The target was a peptidase inhibitor family I36 protein from Streptomycetaceae.

Target sequence: MTETTGNAPKDCPDGLVCFYEDPEYTKLVRAEKPVVGNCVTLSAFTSVFNHSKETITVFDSDKGCWGDEKTVNANSGVSKLSFKSYSYKVQDD

Starting nanobody, numbered sequentially along the chain: QVQLQESGGGLVQAGGSLRLSCAVSGIILSLYYTYWYRQAPGKQRELVAIILPDGRTIYADSAKGRFTISRDNTKNTVYLQMDNLKPEDTAVYYCNALDDNGQYWGQGTQVTVSS

Structure prediction before any mutation:
Amino acid sequence: MTETTGNAPKDCPDGLVCFYEDPEYTKLVRAEKPVVGNCVTLSAFTSVFNHSKETITVFDSDKGCWGDEKTVNANSGVSKLSFKSYSYKVQDD
Amino acid sequence: QVQLQESGGGLVQAGGSLRLSCAVSGIILSLYYTYWYRQAPGKQRELVAIILPDGRTIYADSAKGRFTISRDNTKNTVYLQMDNLKPEDTAVYYCNALDDNGQYWGQGTQVTVSS
């Protein structure tokens, strides 16, 4: 798995976090402004680009933010998660 | 009260076109991220298109080249123009508006594409 601070995918505008079914930011399944608060569950994703200013954590559970996790810093992405993920939340301070 | 109401769905033959509308009251759409999602029976809800407050648009791969999202700020309405429809586009289509405080969903409109 690889976290990068390189160019954001063209389909991931500034300010959003973007989730992709396939590795290497392929097959966009969700893009949204990350909001501090509750766990967000979504369709399975295997890559993520965080084009926002927030730090987020992604998780392998579809029952809440549990299990294996990976932190994704602002303006960075993971081109291939080591686990299929189903949820995220904004990291608290 | 915020209300989103989808319309424009229906039965159409493959290769045909439909234009969905999402009429909104209670908020000013140009201040919100507005989405079209769809959900087919037995499948998870999937993204179709987004229009940002500044007017930029984003499309899921399944929609690129065939669907166009747009917004009419004077009517506070978001549209989804769907061209070259395929049976796999059959689903209930939902509009969704999102800001910092939360999100608002419509009730959905059925689109059925026959082969």

All structures were computed rather than measured, as was every verdict on whether a change raised, lowered or preserved binding.

## Step 1: I58->S

Binder I58, in CDR2, rested against target D11 and P13. For I58->S, predicted binding was lower, and the starting design remained the incumbent. The variant could not be placed reliably on the target. Serine is short and polar, and probably could not replace the nonpolar surface that isoleucine offered the proline ring.

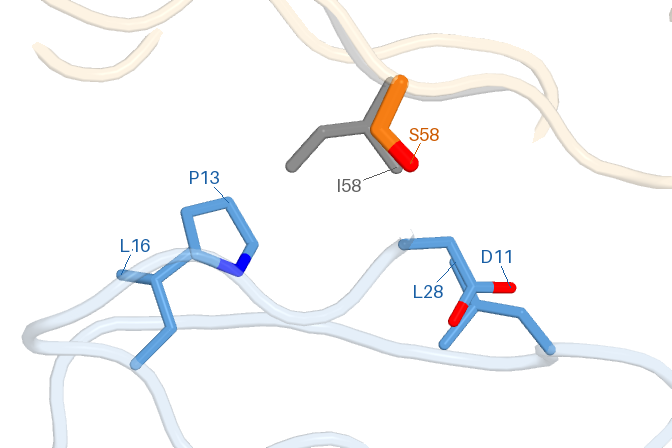
I58->S near target D11, P13, L16 and L28, with the old side chain in gray, the new in orange and target residues in blue. In every panel, a dashed line is a polar contact in that particular model; the text goes by what most predictions agree on, which may be fewer bonds.

## Step 2: Y33->Q

Here Y33->Q was examined, at a CDR1 position that contacted target L16. Modelled binding was diminished, and the substitution was dropped. No convincing complex emerged. A flexible amide is presumably a poorer partner for leucine than a broad aromatic ring.

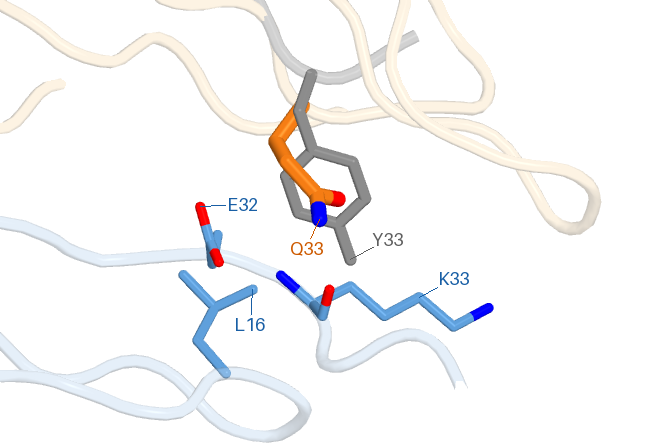
Y33->Q beside target L16, E32 and K33.

## Step 3: L29->A/Y33->F/I58->V

Binder L29, in CDR1, had no consistent partner, while Y33 met target L16 and I58 met target D11 and P13. In a word, the prediction for L29->A/Y33->F/I58->V was worse, so the incumbent stayed. The binding mode was uncertain. Every substitution trimmed a side chain, but their effects could not be separated.

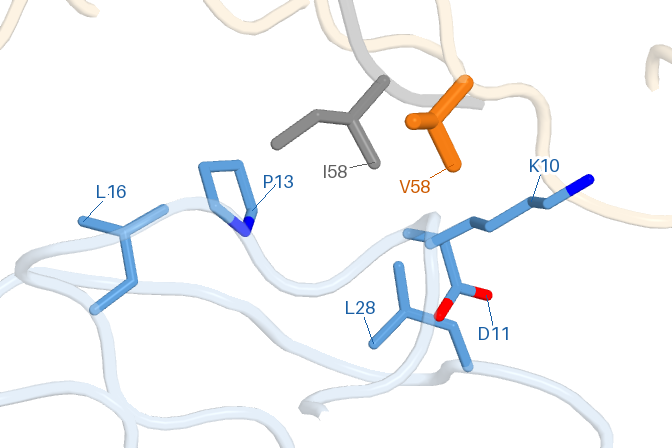
I58->V with target K10, D11, P13, L16 and L28.

## Step 4: Y33->P/D99->K/D100->E

This step joined Y33->P, at the contact with target L16, to D99->K/D100->E in CDR3. Binder D99 had no lasting contact, whereas D100 formed a salt bridge with target K33. The set seemed to leave predicted affinity lower and was discarded. No dependable pose was found. Proline removed the aromatic ring and constrained the backbone, and the new lysine may have opposed target K33, though neither explanation was tested alone.

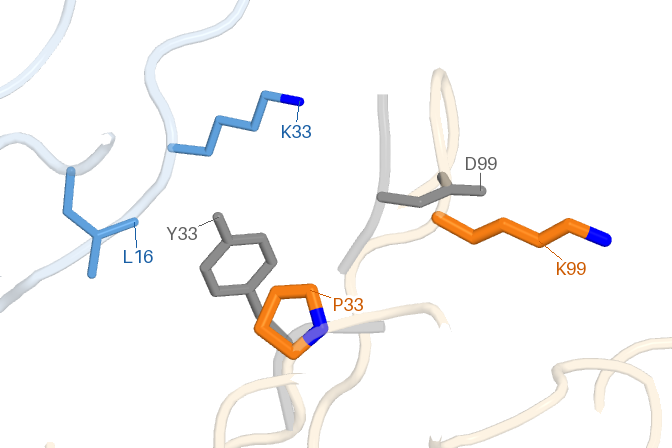
Y33->P/D99->K near target L16 and K33.

## Step 5: R56->K/I58->N/D100->S

Binder R56, in CDR2, only grazed target K10; I58 lay on target D11 and P13, and D100 paired with target K33. For R56->K/I58->N/D100->S, computed binding was lower, and the incumbent stood. The variant had no well-defined placement. Giving up a hydrophobic contact and a charge pair together was a plausible cause.

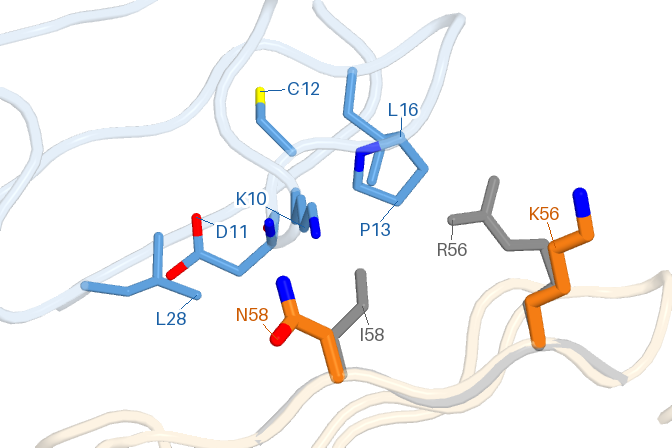
R56->K/I58->N with target K10, D11, C12, P13, L16 and L28.

## Step 6: I28->S/L31->T/Y33->F

Here I28->S/L31->T/Y33->F was examined, all within CDR1. Of the old residues, only Y33 engaged the target consistently, at L16. Predicted binding was essentially unaffected, and the substitutions were not carried forward. Binder S28 and T31 found no regular partners, while F33 lay against target P13 and L16. In this setting, the ring apparently sufficed without its hydroxyl.

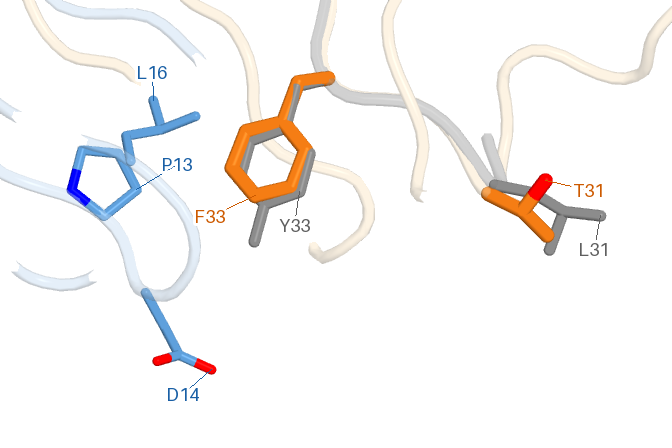
L31->T/Y33->F near target P13, D14 and L16.

## Step 7: L98->F

Binder L98, in CDR3, made only glancing contact with target K33. Summed up in a word, L98->F was predicted to be better, and it became the incumbent. F98 settled against target E32 and V35. The larger ring probably reached surface that leucine had left uncovered, including the valine and the nonpolar stem of the glutamate.

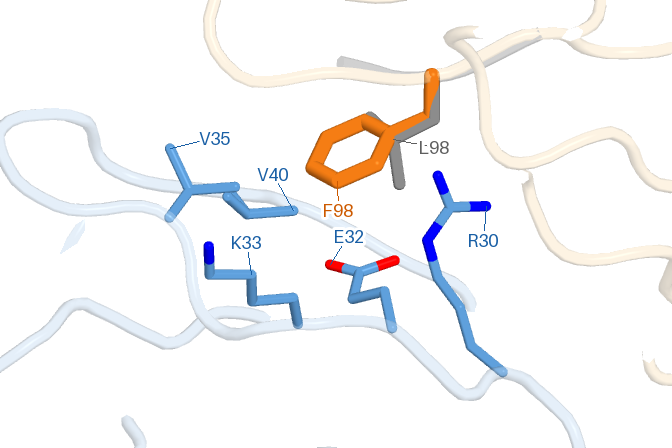
L98->F among target R30, E32, K33, V35 and V40.

## Step 8: F98->N

F98->N replaced the ring that lay on target E32 and V35 with a small amide. It appeared to leave modelled affinity lower, so F98 stayed. N98 merely brushed target K33 and V35. Elsewhere, binder Y35 gained contact with target E32, and binder L47 met target R30 and formed a backbone-to-backbone hydrogen bond with target V29. These gains seemingly did not repay the lost packing.

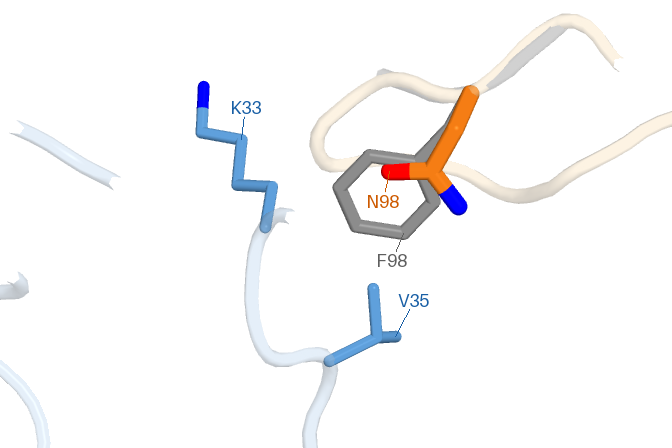
F98->N beside target K33 and V35.

## Step 9: Y33->F/I50->T/F98->Y

In the incumbent, Y33 contacted target L16 and K33, I50 in CDR2 contacted target A31, and F98 contacted target E32 and V35. For Y33->F/I50->T/F98->Y, predicted binding was much lower, and the set was rejected. No credible complex was obtained. The new hydroxyls at binder positions 50 and 98 may have been costly to bury, but the loss at position 33 could also have contributed.

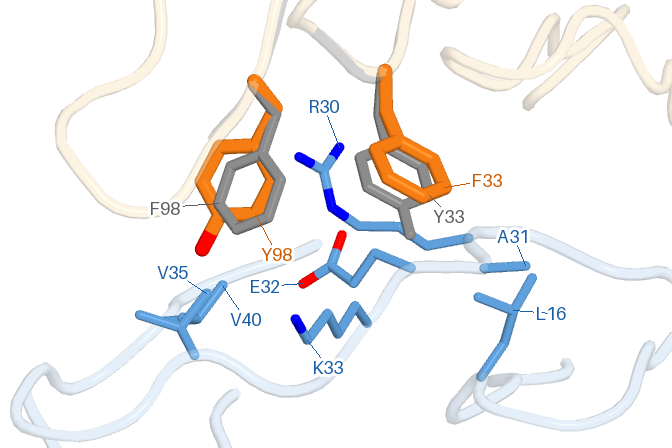
Y33->F/F98->Y with target L16, R30, A31, E32, K33, V35 and V40.

## Step 10: R56->Y

Here R56->Y was examined, where the arginine now only skimmed target P13 and D14. Computed binding was enhanced, and the variant became the incumbent, retaining F98. Y56 lay against target P13, and the favorable fit of aromatic rings on proline offered a likely reason. Other contacts appeared too: binder Y33 hydrogen-bonded to the backbone of target K33, F98 reached target V40, and D100 met target V35.

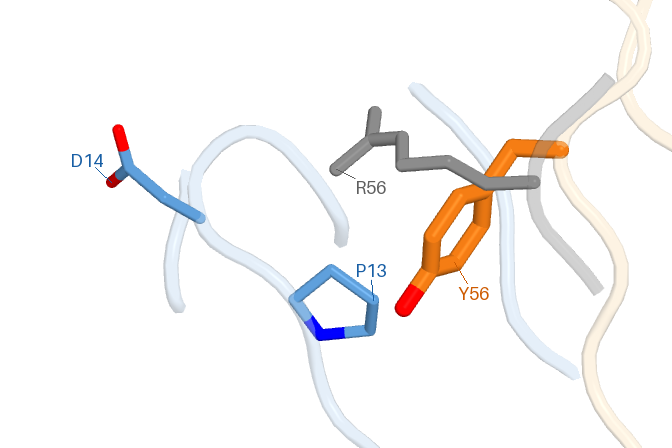
R56->Y beside target P13 and D14.

## Step 11: F98->A

Binder F98 now rested on target E32 and V40. The short verdict on F98->A was far worse in prediction, and the incumbent was kept. A98 held no stable contact. Binder I58 gained target D11, but Y33 lost its contact with target E32 and its hydrogen bond to the target K33 backbone, and Y35 lost a hydrogen bond to target E32. In this background, the ring apparently supported its neighbors' interactions as well as its own.

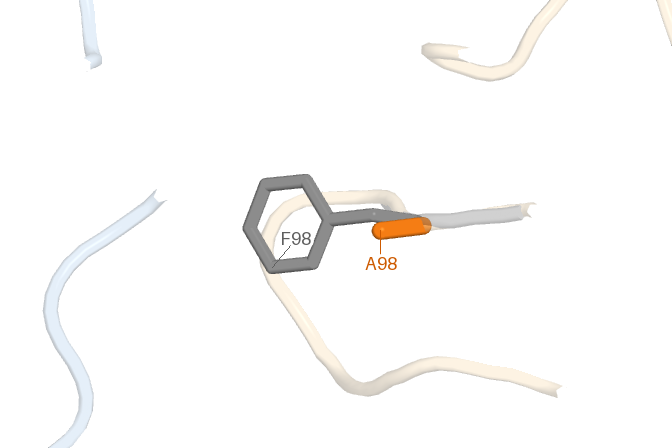
F98->A, with no target residue close enough to be drawn.

## Step 12: L29->A

L29->A shortened a CDR1 residue with no persistent target contact. It seemed to leave predicted affinity much lower and was not kept. A29 likewise had no partner, yet the pose moved. Binder Y37 and N96 lost hydrogen bonds to target R30, and F98 left target V40, while Y35 gained target A31 and I58 gained target D11. Direct contacts at position 29 could not explain this; the leucine may have helped shape CDR1.

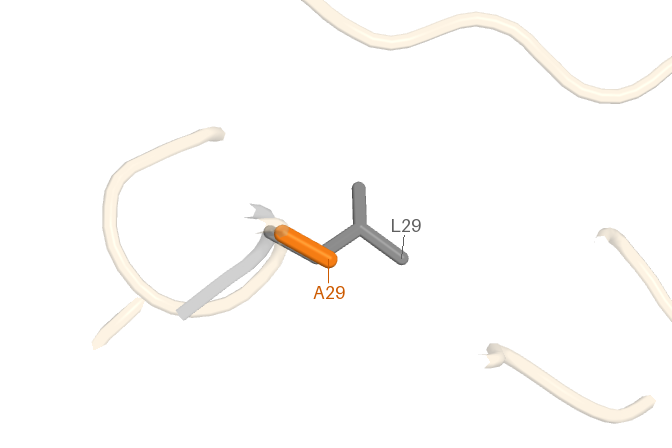
L29->A, with no target residue near enough to show.

## Step 13: Y33->F

Binder Y33 lay against target L16, E32 and K33 and hydrogen-bonded to the K33 backbone. For Y33->F alone, modelled binding was far lower, so tyrosine stayed. The nanobody shifted, leaving F33 without a consistent partner. Binder I58 gained target D11, but Y35 lost its contact with target R30 and its hydrogen bond to target E32, and Y37 lost its bond to the target V29 backbone. The hydroxyl, dispensable in step 6, seemed to anchor this particular arrangement.

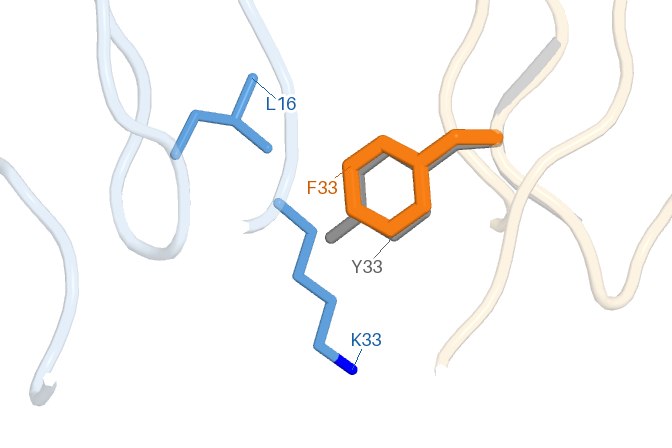
Y33->F near target L16 and K33.

## Step 14: Y33->Q

Here Y33->Q was examined again, now with the tyrosine contacting target L16, E32 and K33 and bonding to the K33 backbone. Predicted binding was greatly diminished, and the incumbent stood. The variant could not be positioned with confidence. Glutamine can form hydrogen bonds, but that ability apparently did not make up for the missing ring.

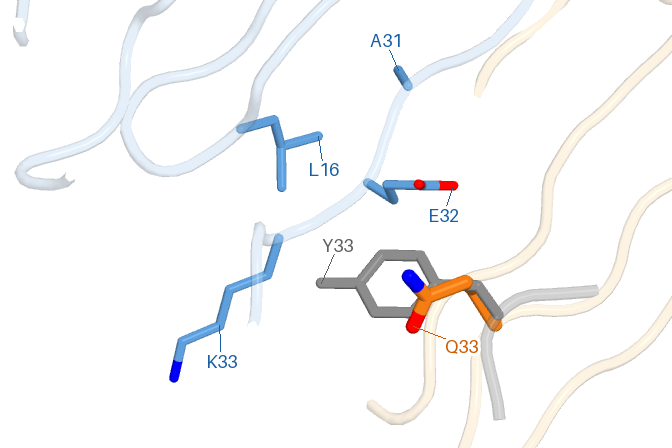
Y33->Q with target L16, A31, E32 and K33.

## Step 15: L31->T/Y33->F/F98->A

Binder L31 had no regular partner, Y33 engaged target L16, E32 and K33, and F98 lay on target E32 and V40. In a word, L31->T/Y33->F/F98->A was computed to be better, and it became the incumbent, retaining Y56.

T31 made no steady contact, F33 rested on target L16 and E32, and A98 just reached target R30. Binder D100 regained its salt bridge with target K33 and I58 met target D11, while Y35 lost its hydrogen bond to target E32 and Q103 its bond to the target T41 backbone. Y33->F and F98->A had each been very unfavorable alone. Together they may have allowed a different fit, or T31 may have altered the loop; no substitution could be credited individually.

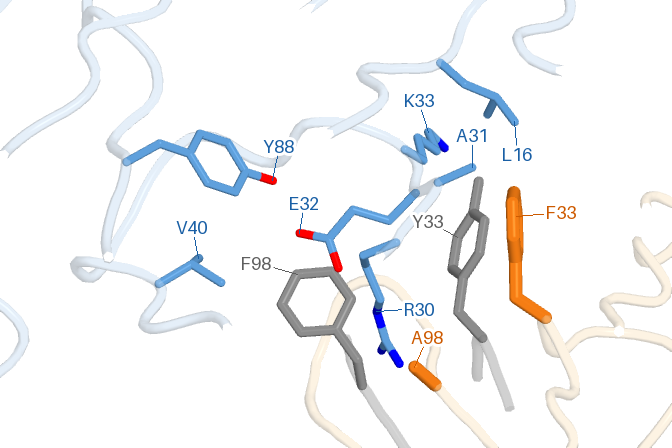
Y33->F/F98->A among target L16, R30, A31, E32, K33, V40 and Y88.

## Step 16: Y35->D/I50->V/D100->W

Binder Y35, in CDR1, contacted target R30 and hydrogen-bonded to the target A31 backbone. I50 also met target A31, and D100 paired with target K33 while touching V35. Y35->D/I50->V/D100->W appeared to leave predicted affinity much lower and was discarded. No trustworthy pose remained. Exchanging a ring for a charge, shortening a hydrophobic side chain and removing the salt bridge could each have contributed.

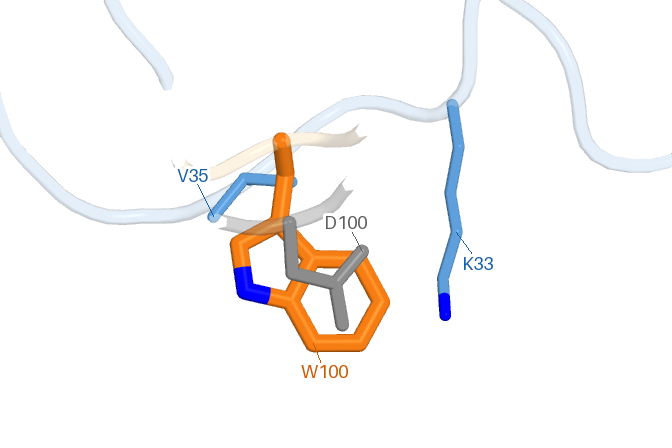
D100->W beside target K33 and V35.

## Step 17: F33->Y

F33->Y restored the hydroxyl to the ring lying on target L16 and E32. For this reversal, computed binding was far lower, and F33 stayed. The complex was no longer well defined. Set beside step 13, this suggested that the hydroxyl's value depended on its surroundings: with binder T31 and A98 present, it may have lacked room or a partner.

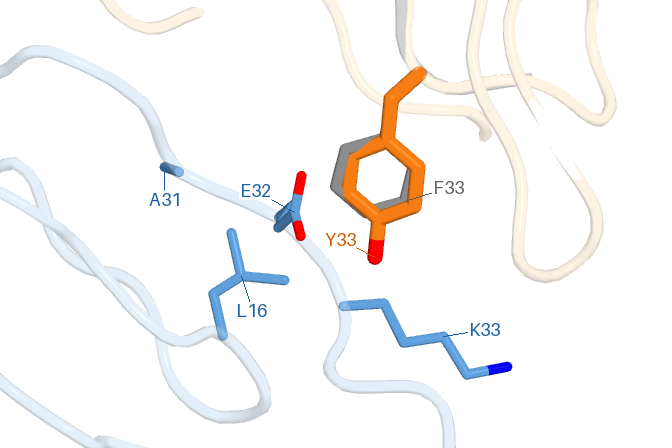
F33->Y near target L16, A31, E32 and K33.

## Step 18: Y35->F

Here Y35->F was examined, at the residue that contacted target R30 and bonded to the target A31 backbone. Predicted binding was little affected, and the incumbent kept Y35. The pose shifted, bringing F35 onto target L16, F33 onto target P13 and Q44 onto target T41. Binder Y37 exchanged its hydrogen bonds with target V29 and R30 for one with the target A31 backbone, and L47 left target V29. Gains and losses seemingly balanced.

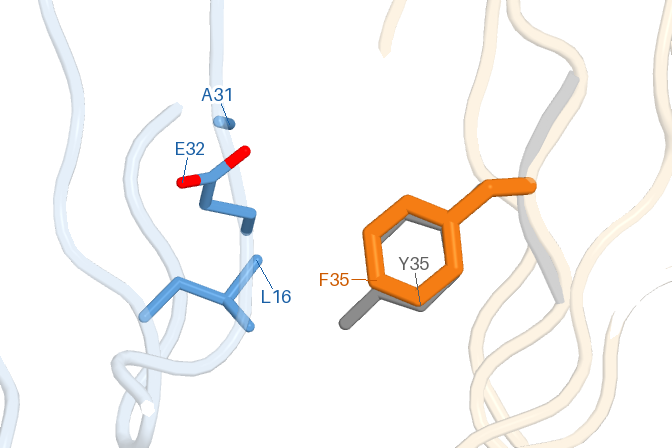
Y35->F with target L16, A31 and E32.

## The resulting design

The best design came from step 15 and differed from the start by L31->T/Y33->F/R56->Y/L98->A. It was predicted to bind far better than the starting nanobody, with a confidently modelled interface.

Final sequence: QVQLQESGGGLVQAGGSLRLSCAVSGIILSTYFTYWYRQAPGKQRELVAIILPDGYTIYADSAKGRFTISRDNTKNTVYLQMDNLKPEDTAVYYCNAADDNGQYWGQGTQVTVSS

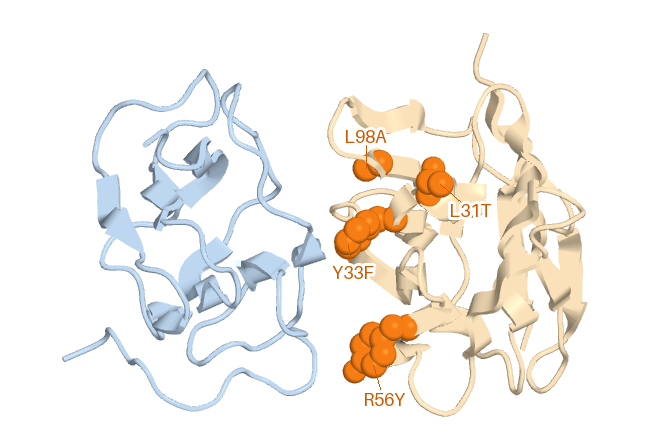
The whole final complex, with the target in pale blue, the binder in pale orange and side chains that differ from the start as orange spheres.

## What the predictions favored

Around target D11, P13 and L16, the predictions favored nonpolar cover: tyrosine at binder position 56, isoleucine at 58 and an aromatic ring at 33. Serine at 58 and glutamine at 33 were disfavored.

Along target L28 to A31, binder L47 and I50 supplied hydrophobic contact. Binder Y35 and Y37 hydrogen-bonded to the target backbone, and Y37, N96 and Q103 to target R30. Of these positions, only 35 was varied alone, and it tolerated phenylalanine. Binder D100 supplied an acidic partner for target K33; every variant replacing it fared worse, although always alongside other substitutions.

Binder positions 33 and 98 were best chosen together. With Y56 present, the predictions favored Y33 with F98 or, better still, F33 with A98 and T31, and strongly disfavored the mixed pairings tested. They also argued against shortening binder L29, even though it had no steady contact with the target.